The binder covered a mostly helical surface of a rhodanese-like domain-containing protein from Nitrospinota. Two helical stretches offered nonpolar side chains flanked by charged ones, and a neighbouring loop carried a lysine and a methionine.

Target sequence: MEHISADELHNRIATLSPEDLILDVRSPSEFNEGHIEGAQNTPHEEVTGEADSLKSHKTVYVHCKMGGRAKIAAEALQGAGLENIVCVSDGGMQRWIDMDWPVVK

Starting binder, a nanobody of 121 residues: QVQLQESGGGLVQPGGSLRLSCAASGRISSSYYFSWFRQAPGKEREFVATAFDEGGTAFYADSVQGRFTVSRDNAKNTVYLQMNSLKPEDTAVYYCAISRIEEDDGFRRYWGQGTQVTVSS

Computed backbone of the complex, before any changes:
Amino acid sequence: MEHISADELHNRIATLSPEDLILDVRSPSEFNEGHIEGAQNTPHEEVTGEADSLKSHKTVYVHCKMGGRAKIAAEALQGAGLENIVCVSDGGMQRWIDMDWPVVK
Amino acid sequence: QVQLQESGGGLVQPGGSLRLSCAASGRISSSYYFSWFRQAPGKEREFVATAFDEGGTAFYADSVQGRFTVSRDNAKNTVYLQMNSLKPEDTAVYYCAISRIEEDDGFRRYWGQGTQVTVSS
Repeated sequence: MEHISADELHNRIATLSPEDLILDVRSPSEFNEGHIEGAQNTPHEEVTGEADSLKSHKTVYVHCKMGGRAKIAAEALQGAGLENIVCVSDGGMQRWIDMDWPVVK
Repeated sequence: QVQLQESGGGLVQPGGSLRLSCAASGRISSSYYFSWFRQAPGKEREFVATAFDEGGTAFYADSVQGRFTVSRDNAKNTVYLQMNSLKPEDTAVYYCAISRIEEDDGFRRYWGQGTQVTVSS
């Protein structure tokens, strides 16, 4: 499973296709306070319930606040048979906010 | 510092059952996740299960879904893996892991030393 930083995710944003998904595994309240435009929110405890739909994407980028929840979620999704997961395991929305990168509500 | 002690491994026949235990010592908070991983000879370590809470919220690898059950006892700082309908392909060293998610540190994981499970006639 590929692991990237929040900085690398940011560098890739402009080149993502419509078939790629950014999966924000933080809580709904954290998501509503600000998230990456176009991200889908599924709390990290619930991600395996979405496994079938997530398989339909080209690449699913799993991120959270600082990488910890993303790692737990990505491990579970890989265990459920997904082969299209990229884990944002170093940083996340905290890095996004710290760098003043674009955030939507 | 967190230390982990696995127990309950052994030799069992196909179709049999085992219950693994993993006791954590040191400072543990309710924000810790307990996980089981396994590693067969010559293979990479693979995810088996994660226990989120005492209420039964858990993830399972497809290869063990429906046969294995993970649970935790927060009062004892212990996670269990009930393994039923064991198959020769379940033969591996089983590792307990505890994961902490902290705002400042991000992600920390502590590993046990492992316990051998052998499924053979």

All structures and binding effects described here were predicted by computation, not measured in a laboratory. Numbering is sequential along each chain and follows no antibody scheme.

At the start, all three of the nanobody's binding loops (CDRs) converged on target Ile72, through Tyr33 in CDR1, Phe52 in CDR2 and Phe107 in CDR3. Around this centre, binder Glu103 and Arg109 formed salt bridges with target Lys65 and Glu75, respectively. In the binder's framework, Ala61 rested on target Gly79, and Asp62 made a backbone hydrogen bond to the same glycine.

## Candidate 1: Y33F and F107Y

Binder Tyr33 hydrogen-bonded to target His44 and lay against Ile72, while binder Phe107 covered target Gly68, Lys71 and Ile72. Y33F removed a hydroxyl from one ring, and F107Y added one to the other. The model said the pair greatly weakened the interface. No reliable binding pose emerged. Losing a hydrogen bond or burying a new hydroxyl could each have been costly.

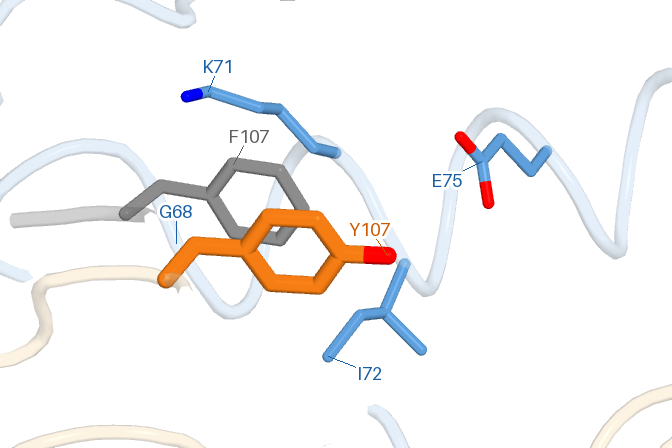
F107Y beside target Gly68, Lys71, Ile72 and Glu75, with the old side chain gray, the new one orange and target residues blue. Throughout, dashed lines are the polar contacts of just the one model drawn; the text follows the consensus of the predictions, so the two can differ.

## Candidate 2: S99D

S99D placed a carboxylate in CDR3, where serine had only grazed target Ile72. Introducing it was predicted to lower binding sharply. The complex could not be modelled with confidence, perhaps because the surrounding loop, as it then stood, accommodated the charge poorly.

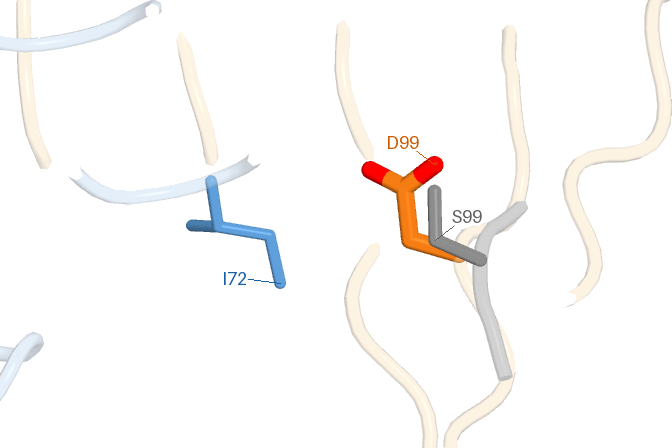
S99D beside target Ile72.

## Candidate 3: T57R

Here T57R was examined, at a CDR2 threonine that scarcely reached target Glu45. Predicted binding was enhanced, and this became the best design so far. Binder Arg57 lay against Glu45, probably because a long, positive side chain could span the gap to that acidic residue.

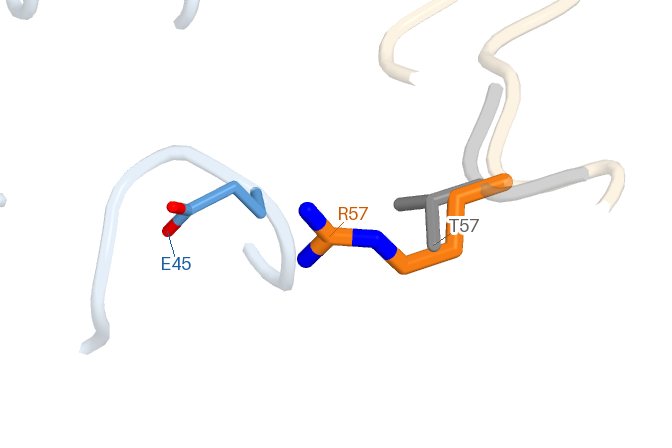
T57R beside target Glu45.

## Candidate 4: F107L

F107L exchanged the ring over target Gly68, Lys71 and Ile72 for a smaller, branched side chain. Upon this substitution, the complex was predicted to form less readily. Leucine kept Lys71 and Ile72 but lost Gly68, and binder Phe52 parted from Ile72. Binder Asp105 gained hydrogen bonds to the backbone of target Lys65 and Met66, which apparently did not repay the lost packing in this setting.

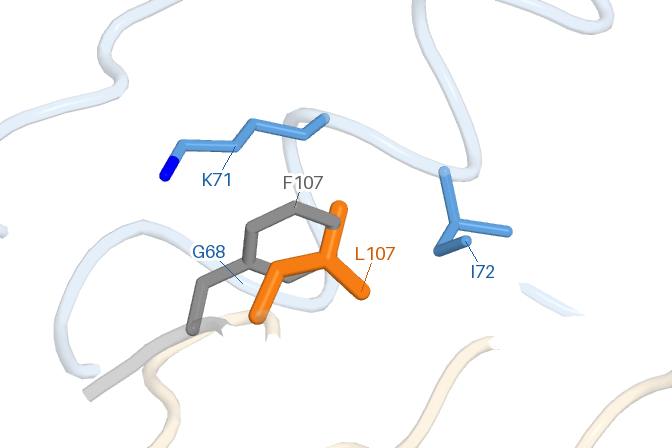
F107L beside target Gly68, Lys71 and Ile72.

## Candidate 5: F107H and R109F

F107H put a polar ring over target Gly68, Lys71 and Ile72, and R109F removed the CDR3 charge paired with target Glu75. According to the model, the interface was much weaker. With no dependable pose to inspect, loss of the salt bridge and poorer nonpolar packing were both plausible causes.

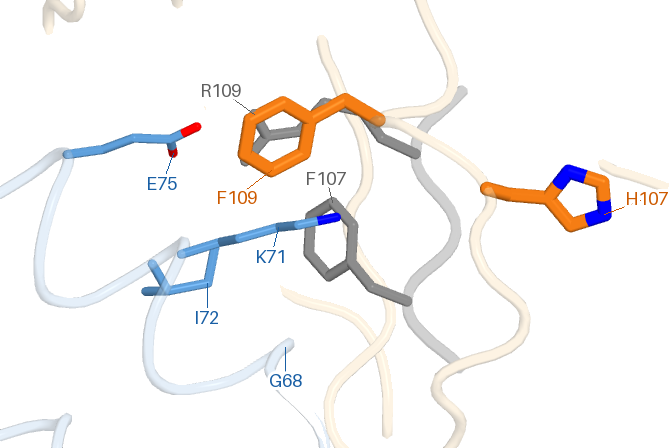
F107H and R109F laid onto the earlier design's pose, near target Gly68, Lys71, Ile72 and Glu75.

## Candidate 6: E102H and F107H

E102H changed a CDR3 residue with no lasting target contact, while F107H again replaced the ring on target Gly68, Lys71 and Ile72. Introducing both lowered predicted binding. Binder His102 made no stable contact, and His107 lost Ile72, although framework Phe47 gained target Glu75. Histidine was probably a poorer partner for the nonpolar isoleucine, but its effect was not isolated.

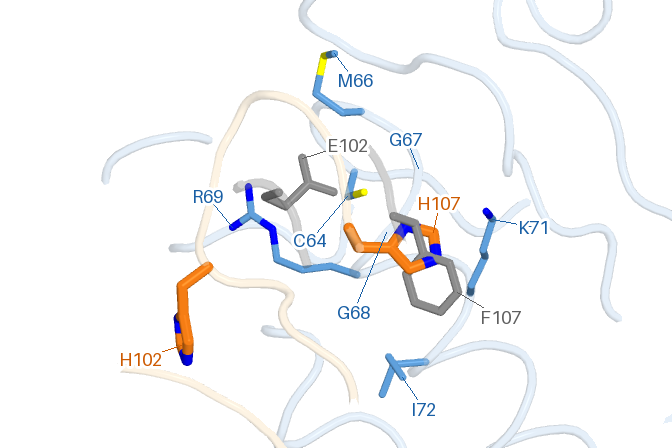
F107H and E102H near target Met66, Gly68, Lys71 and Ile72.

## Candidate 7: R57Q and R109Y

Here R57Q and R109Y were examined, replacing the arginines that met target Glu45 and Glu75. Computed binding was greatly diminished, and the binder could not be placed reliably. Removing positive partners from both glutamates likely spoiled the charge match.

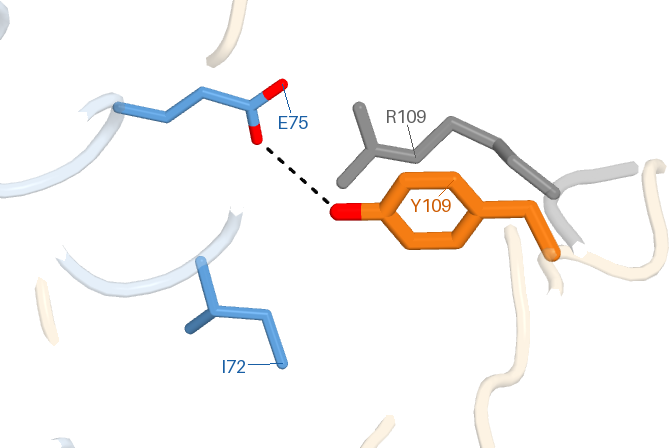
R109Y beside target Ile72 and Glu75.

## Candidate 8: F52Y, R57F, F59L and F107Y

These substitutions altered much of the packing. Binder Phe52 had touched target Glu45 and Ile72, and binder Arg57 also met Glu45. Binder Phe59 spanned target Glu45, Val47, Thr48 and Ala76, while binder Phe107 covered target Gly68, Lys71 and Ile72. Upon their replacement, the complex was expected to form far less readily. No trustworthy pose remained, and the loss could not be assigned to any one change.

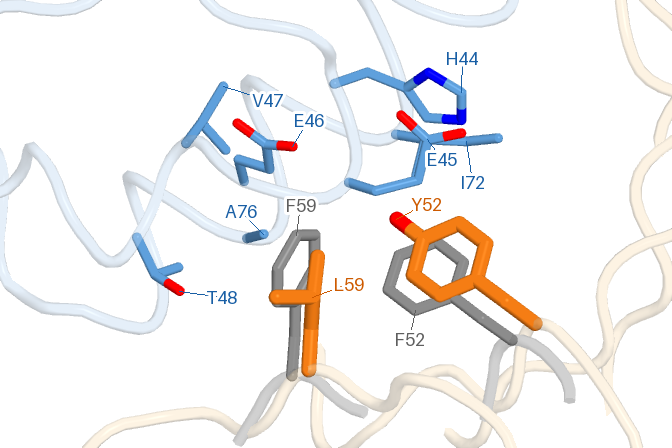
F59L and F52Y near target Glu45, Val47, Thr48, Ile72 and Ala76.

## Candidate 9: S99R and F107Y

S99R enlarged the serine that brushed target Ile72, and F107Y added a hydroxyl to the ring on target Gly68, Lys71 and Ile72. The model indicated a severely weakened interface and gave no convincing pose. Extra polar bulk near Ile72 may have been hard to fit.

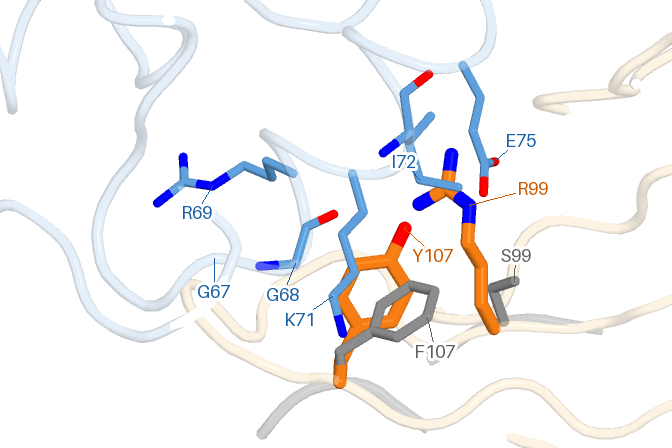
F107Y and S99R laid onto the earlier design's pose, near target Gly68, Lys71 and Ile72.

## Candidate 10: S99I, I101F, E102N and D105Y

Among these CDR3 positions, Ile101 rested on target Gly68, Arg69 and Ile72, and binder Ser99 skimmed Ile72. Binder Glu102 and Asp105 had no persistent contacts. Introducing all four substitutions was predicted to reduce binding steeply. The pose became uncertain, possibly because larger side chains and lost charges reshaped the loop.

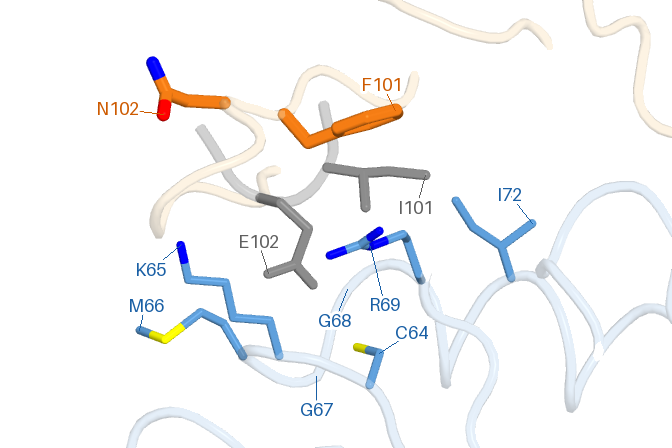
I101F and E102N near target Lys65, Met66, Gly68, Arg69 and Ile72.

## Candidate 11: S31N, F52L, G106R and F107L

Here two rings became leucines: binder Phe52, on target Glu45 and Ile72, and binder Phe107, on target Gly68, Lys71 and Ile72. S31N in CDR1 and G106R in CDR3 changed residues without stable contacts. Predicted binding was greatly enhanced, and all four joined T57R in the best design so far.

Binder Arg106 now lay against target Met66, while binder Asp105 hydrogen-bonded to the backbone of target Lys65 and Met66. Binder Leu107 kept Lys71 and Ile72, Leu52 only brushed Glu45, and framework Phe47 lost target Ala76. F107L alone had produced the same Asp105 bonds yet fared worse, so the gain seemed to need its companions. Arginine packing along methionine was a plausible contributor, though never tested alone.

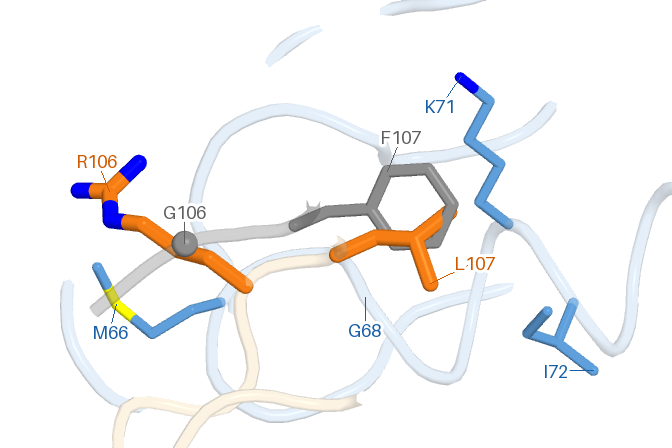
F107L and G106R beside target Met66, Gly68, Lys71 and Ile72.

## Candidate 12: F59Y, I101E, D104S and D105Q

Binder Phe59 touched target Glu45, Thr48 and Ala76, and binder Ile101 touched target Gly68 and Arg69. Binder Asp104 grazed target Lys65 and Met66, while Asp105 bonded to the backbone there and at Gly68 and formed a salt bridge with Arg69. Upon substitution of all four, the modelled complex formed far less readily.

Binder Tyr59 gained hydrogen bonds to the target backbone from His44 to Val47, but binder Glu101 held no contact and Ser104 only skimmed Met66. Binder Gln105 bonded to Lys65 and touched Met66 without the former backbone bonds or salt bridge, and binder Arg106 left Met66. The CDR3 losses may together have outweighed the tyrosine's new bonds.

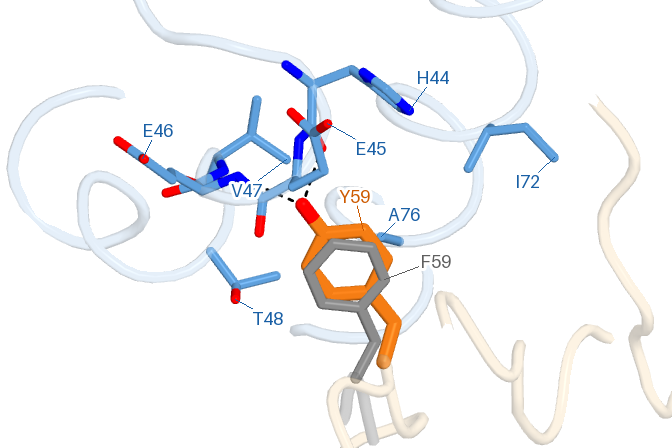
F59Y beside target His44 through Thr48, Ile72 and Ala76.

## Candidate 13: D104E and D105G

D104E lengthened the acid grazing target Lys65 and Met66, and D105G removed the side chain that engaged their backbone and target Arg69. The model said the interface stayed about as strong, and the pair was not carried forward. Binder Glu104 remained marginal, and Gly105 kept only the backbone bond to target Gly68. The contacts did not explain why losing so much cost so little.

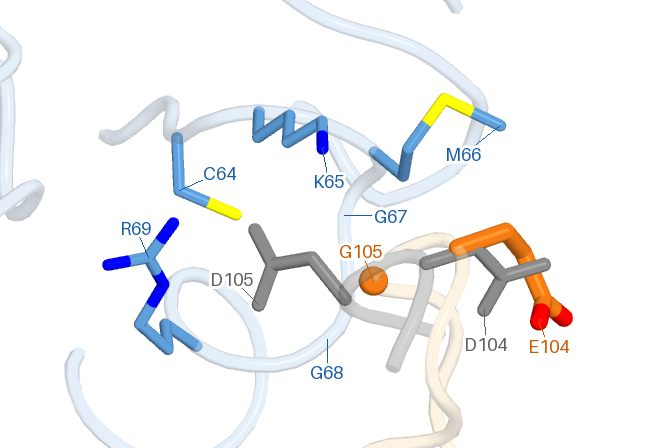
D105G and D104E near target Lys65, Met66, Gly68 and Arg69.

## Candidate 14: S99D and I101E

Two acids replaced binder Ser99, which lightly touched target Ile72, and binder Ile101, which rested on target Gly68 and Arg69. Introducing them raised predicted binding, and both entered the best design so far.

Binder Asp99 and Phe59 now pressed against Ile72, and binder Phe47 and Arg57 regained target Ala76 and Glu45, respectively. Binder Glu101 made no lasting contact, and Leu107 lost target Lys71. Added negative charge may have suited the nearby Arg69, or the loop may have settled differently. Both substitutions had appeared in much poorer candidates, so their value apparently depended on the surrounding sequence.

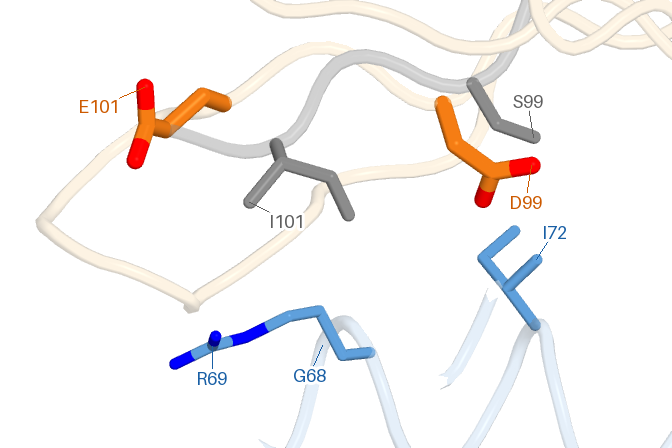
I101E and S99D near target Gly68, Arg69 and Ile72.

## Candidate 15: L107R and R109E

Here L107R put a charge where leucine touched target Gly68 and Ile72, and R109E reversed the charge facing target Glu75. Expected binding was severely diminished, with no credible pose. Repulsion between glutamates and a charge on a nonpolar patch were both likely liabilities.

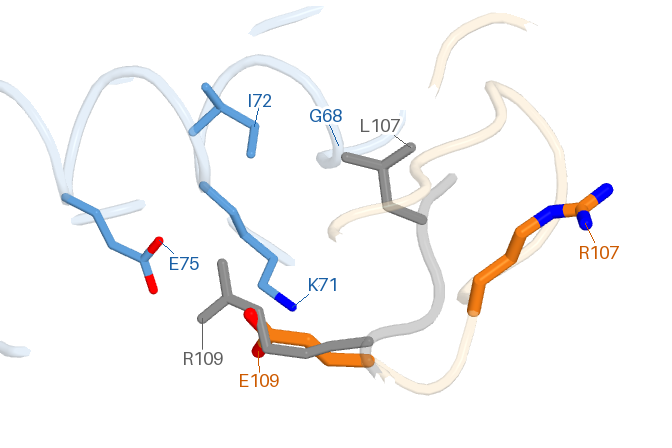
L107R and R109E laid onto the earlier design's pose, near target Gly68, Ile72 and Glu75.

## Candidate 16: L107P

L107P replaced the leucine on target Gly68 and Ile72 with proline. Upon this change, the complex was predicted to form much less readily. Proline touched target Met66 and Gly68 but missed Ile72. Binder Asp104 and Asp105 lost contacts with target Lys65, while binder Glu102 gained bonds to the backbone there. Proline's short reach and constrained backbone probably rearranged CDR3.

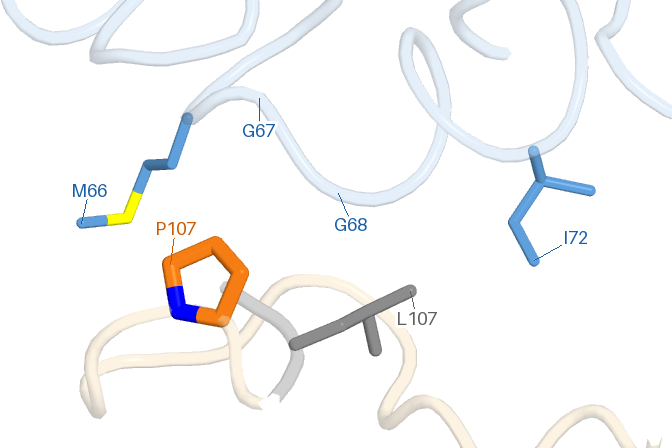
L107P beside target Met66, Gly67, Gly68 and Ile72.

## Candidate 17: Y33H

Y33H shrank the ring that hydrogen-bonded to target His44 and lay against His44 and Ile72. The model reported a far weaker interface. Histidine kept those contacts, but binder Phe59 lost Ile72 and binder Asp104 lost its packing and salt bridge with target Lys65. Tyrosine's longer reach may have held the binder in a position that supported these other contacts.

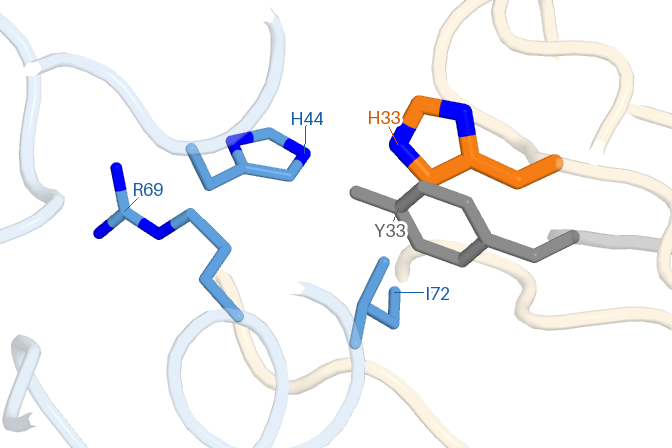
Y33H beside target His44, Arg69 and Ile72.

## Candidate 18: R109M

R109M replaced the arginine paired with target Glu75 by a long, uncharged side chain. Introducing it lowered computed binding drastically and left no reliable pose. This lone substitution gave the clearest evidence that the position probably needed its positive charge.

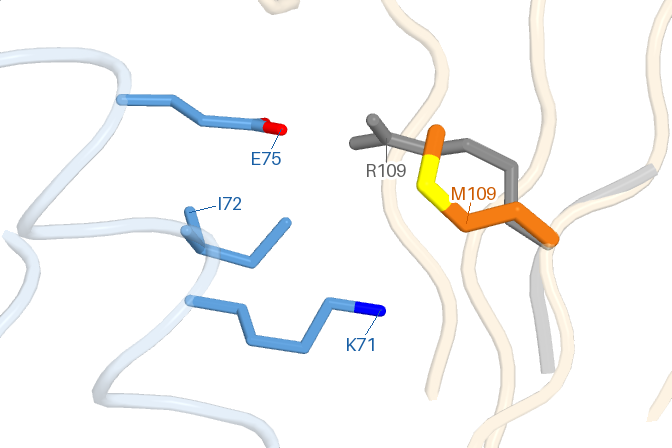
R109M laid onto the earlier design's pose, near target Lys71, Ile72 and Glu75.

## Candidate 19: Y33I and D99V

Here branched nonpolar residues replaced binder Tyr33, on target His44 and Ile72, and binder Asp99, also on Ile72. Predicted binding was greatly diminished, and the binder's placement was uncertain. Isoleucine could not supply tyrosine's hydrogen bond, although the valine may also have contributed.

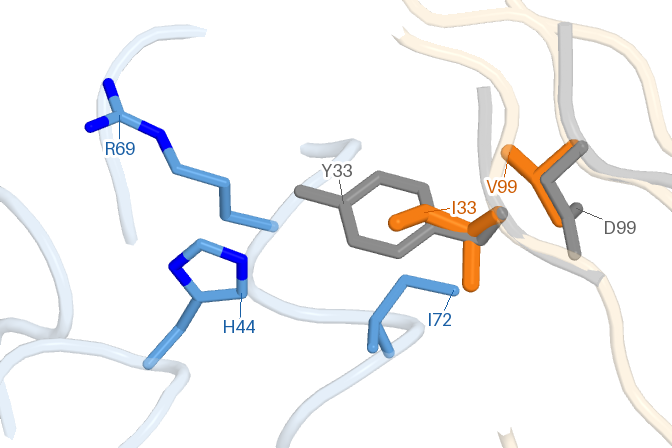
Y33I and D99V laid onto the earlier design's pose, near target His44, Arg69 and Ile72.

## The final design and its lessons

The overall best was candidate 14, carrying S31N, F52L, T57R, S99D, I101E, G106R and F107L. It was predicted to bind far better than the starting nanobody, through a confidently modelled interface.

Final sequence: QVQLQESGGGLVQPGGSLRLSCAASGRISSNYYFSWFRQAPGKEREFVATALDEGGRAFYADSVQGRFTVSRDNAKNTVYLQMNSLKPEDTAVYYCAIDREEEDDRLRRYWGQGTQVTVSS

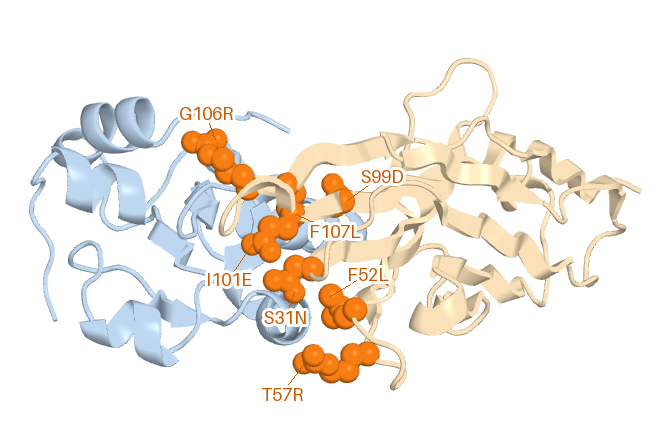
The whole final complex, with the target pale blue, the binder pale orange and side chains that differ from the start as orange spheres.

The predictions favored a binder that surrounded target Ile72. They preferred tyrosine at binder position 33, where it also bonded to target His44, and a nonpolar side chain at 107, phenylalanine or leucine according to context. Binder Phe59 extended this packing across both helices, supported by framework contacts with target Glu75, Ala76, Gly79 and Ala80.

Around that centre, the predictions favored matching charges, most clearly binder Arg109 against target Glu75 and binder Arg57 against target Glu45. In the final model, binder Arg106 also lay on target Met66 and paired with target Asp90. Binder Asp104 and Asp105 paired with target Lys65 and Arg69, although glutamate and glycine had been tolerated in their places. Acids at binder positions 99 and 101 helped as a pair in an already altered loop.

The changes to avoid, on this evidence, were replacing binder Tyr33, removing the charge at 109, and placing proline or a polar side chain at 107, though the polar residues were only tried alongside other substitutions.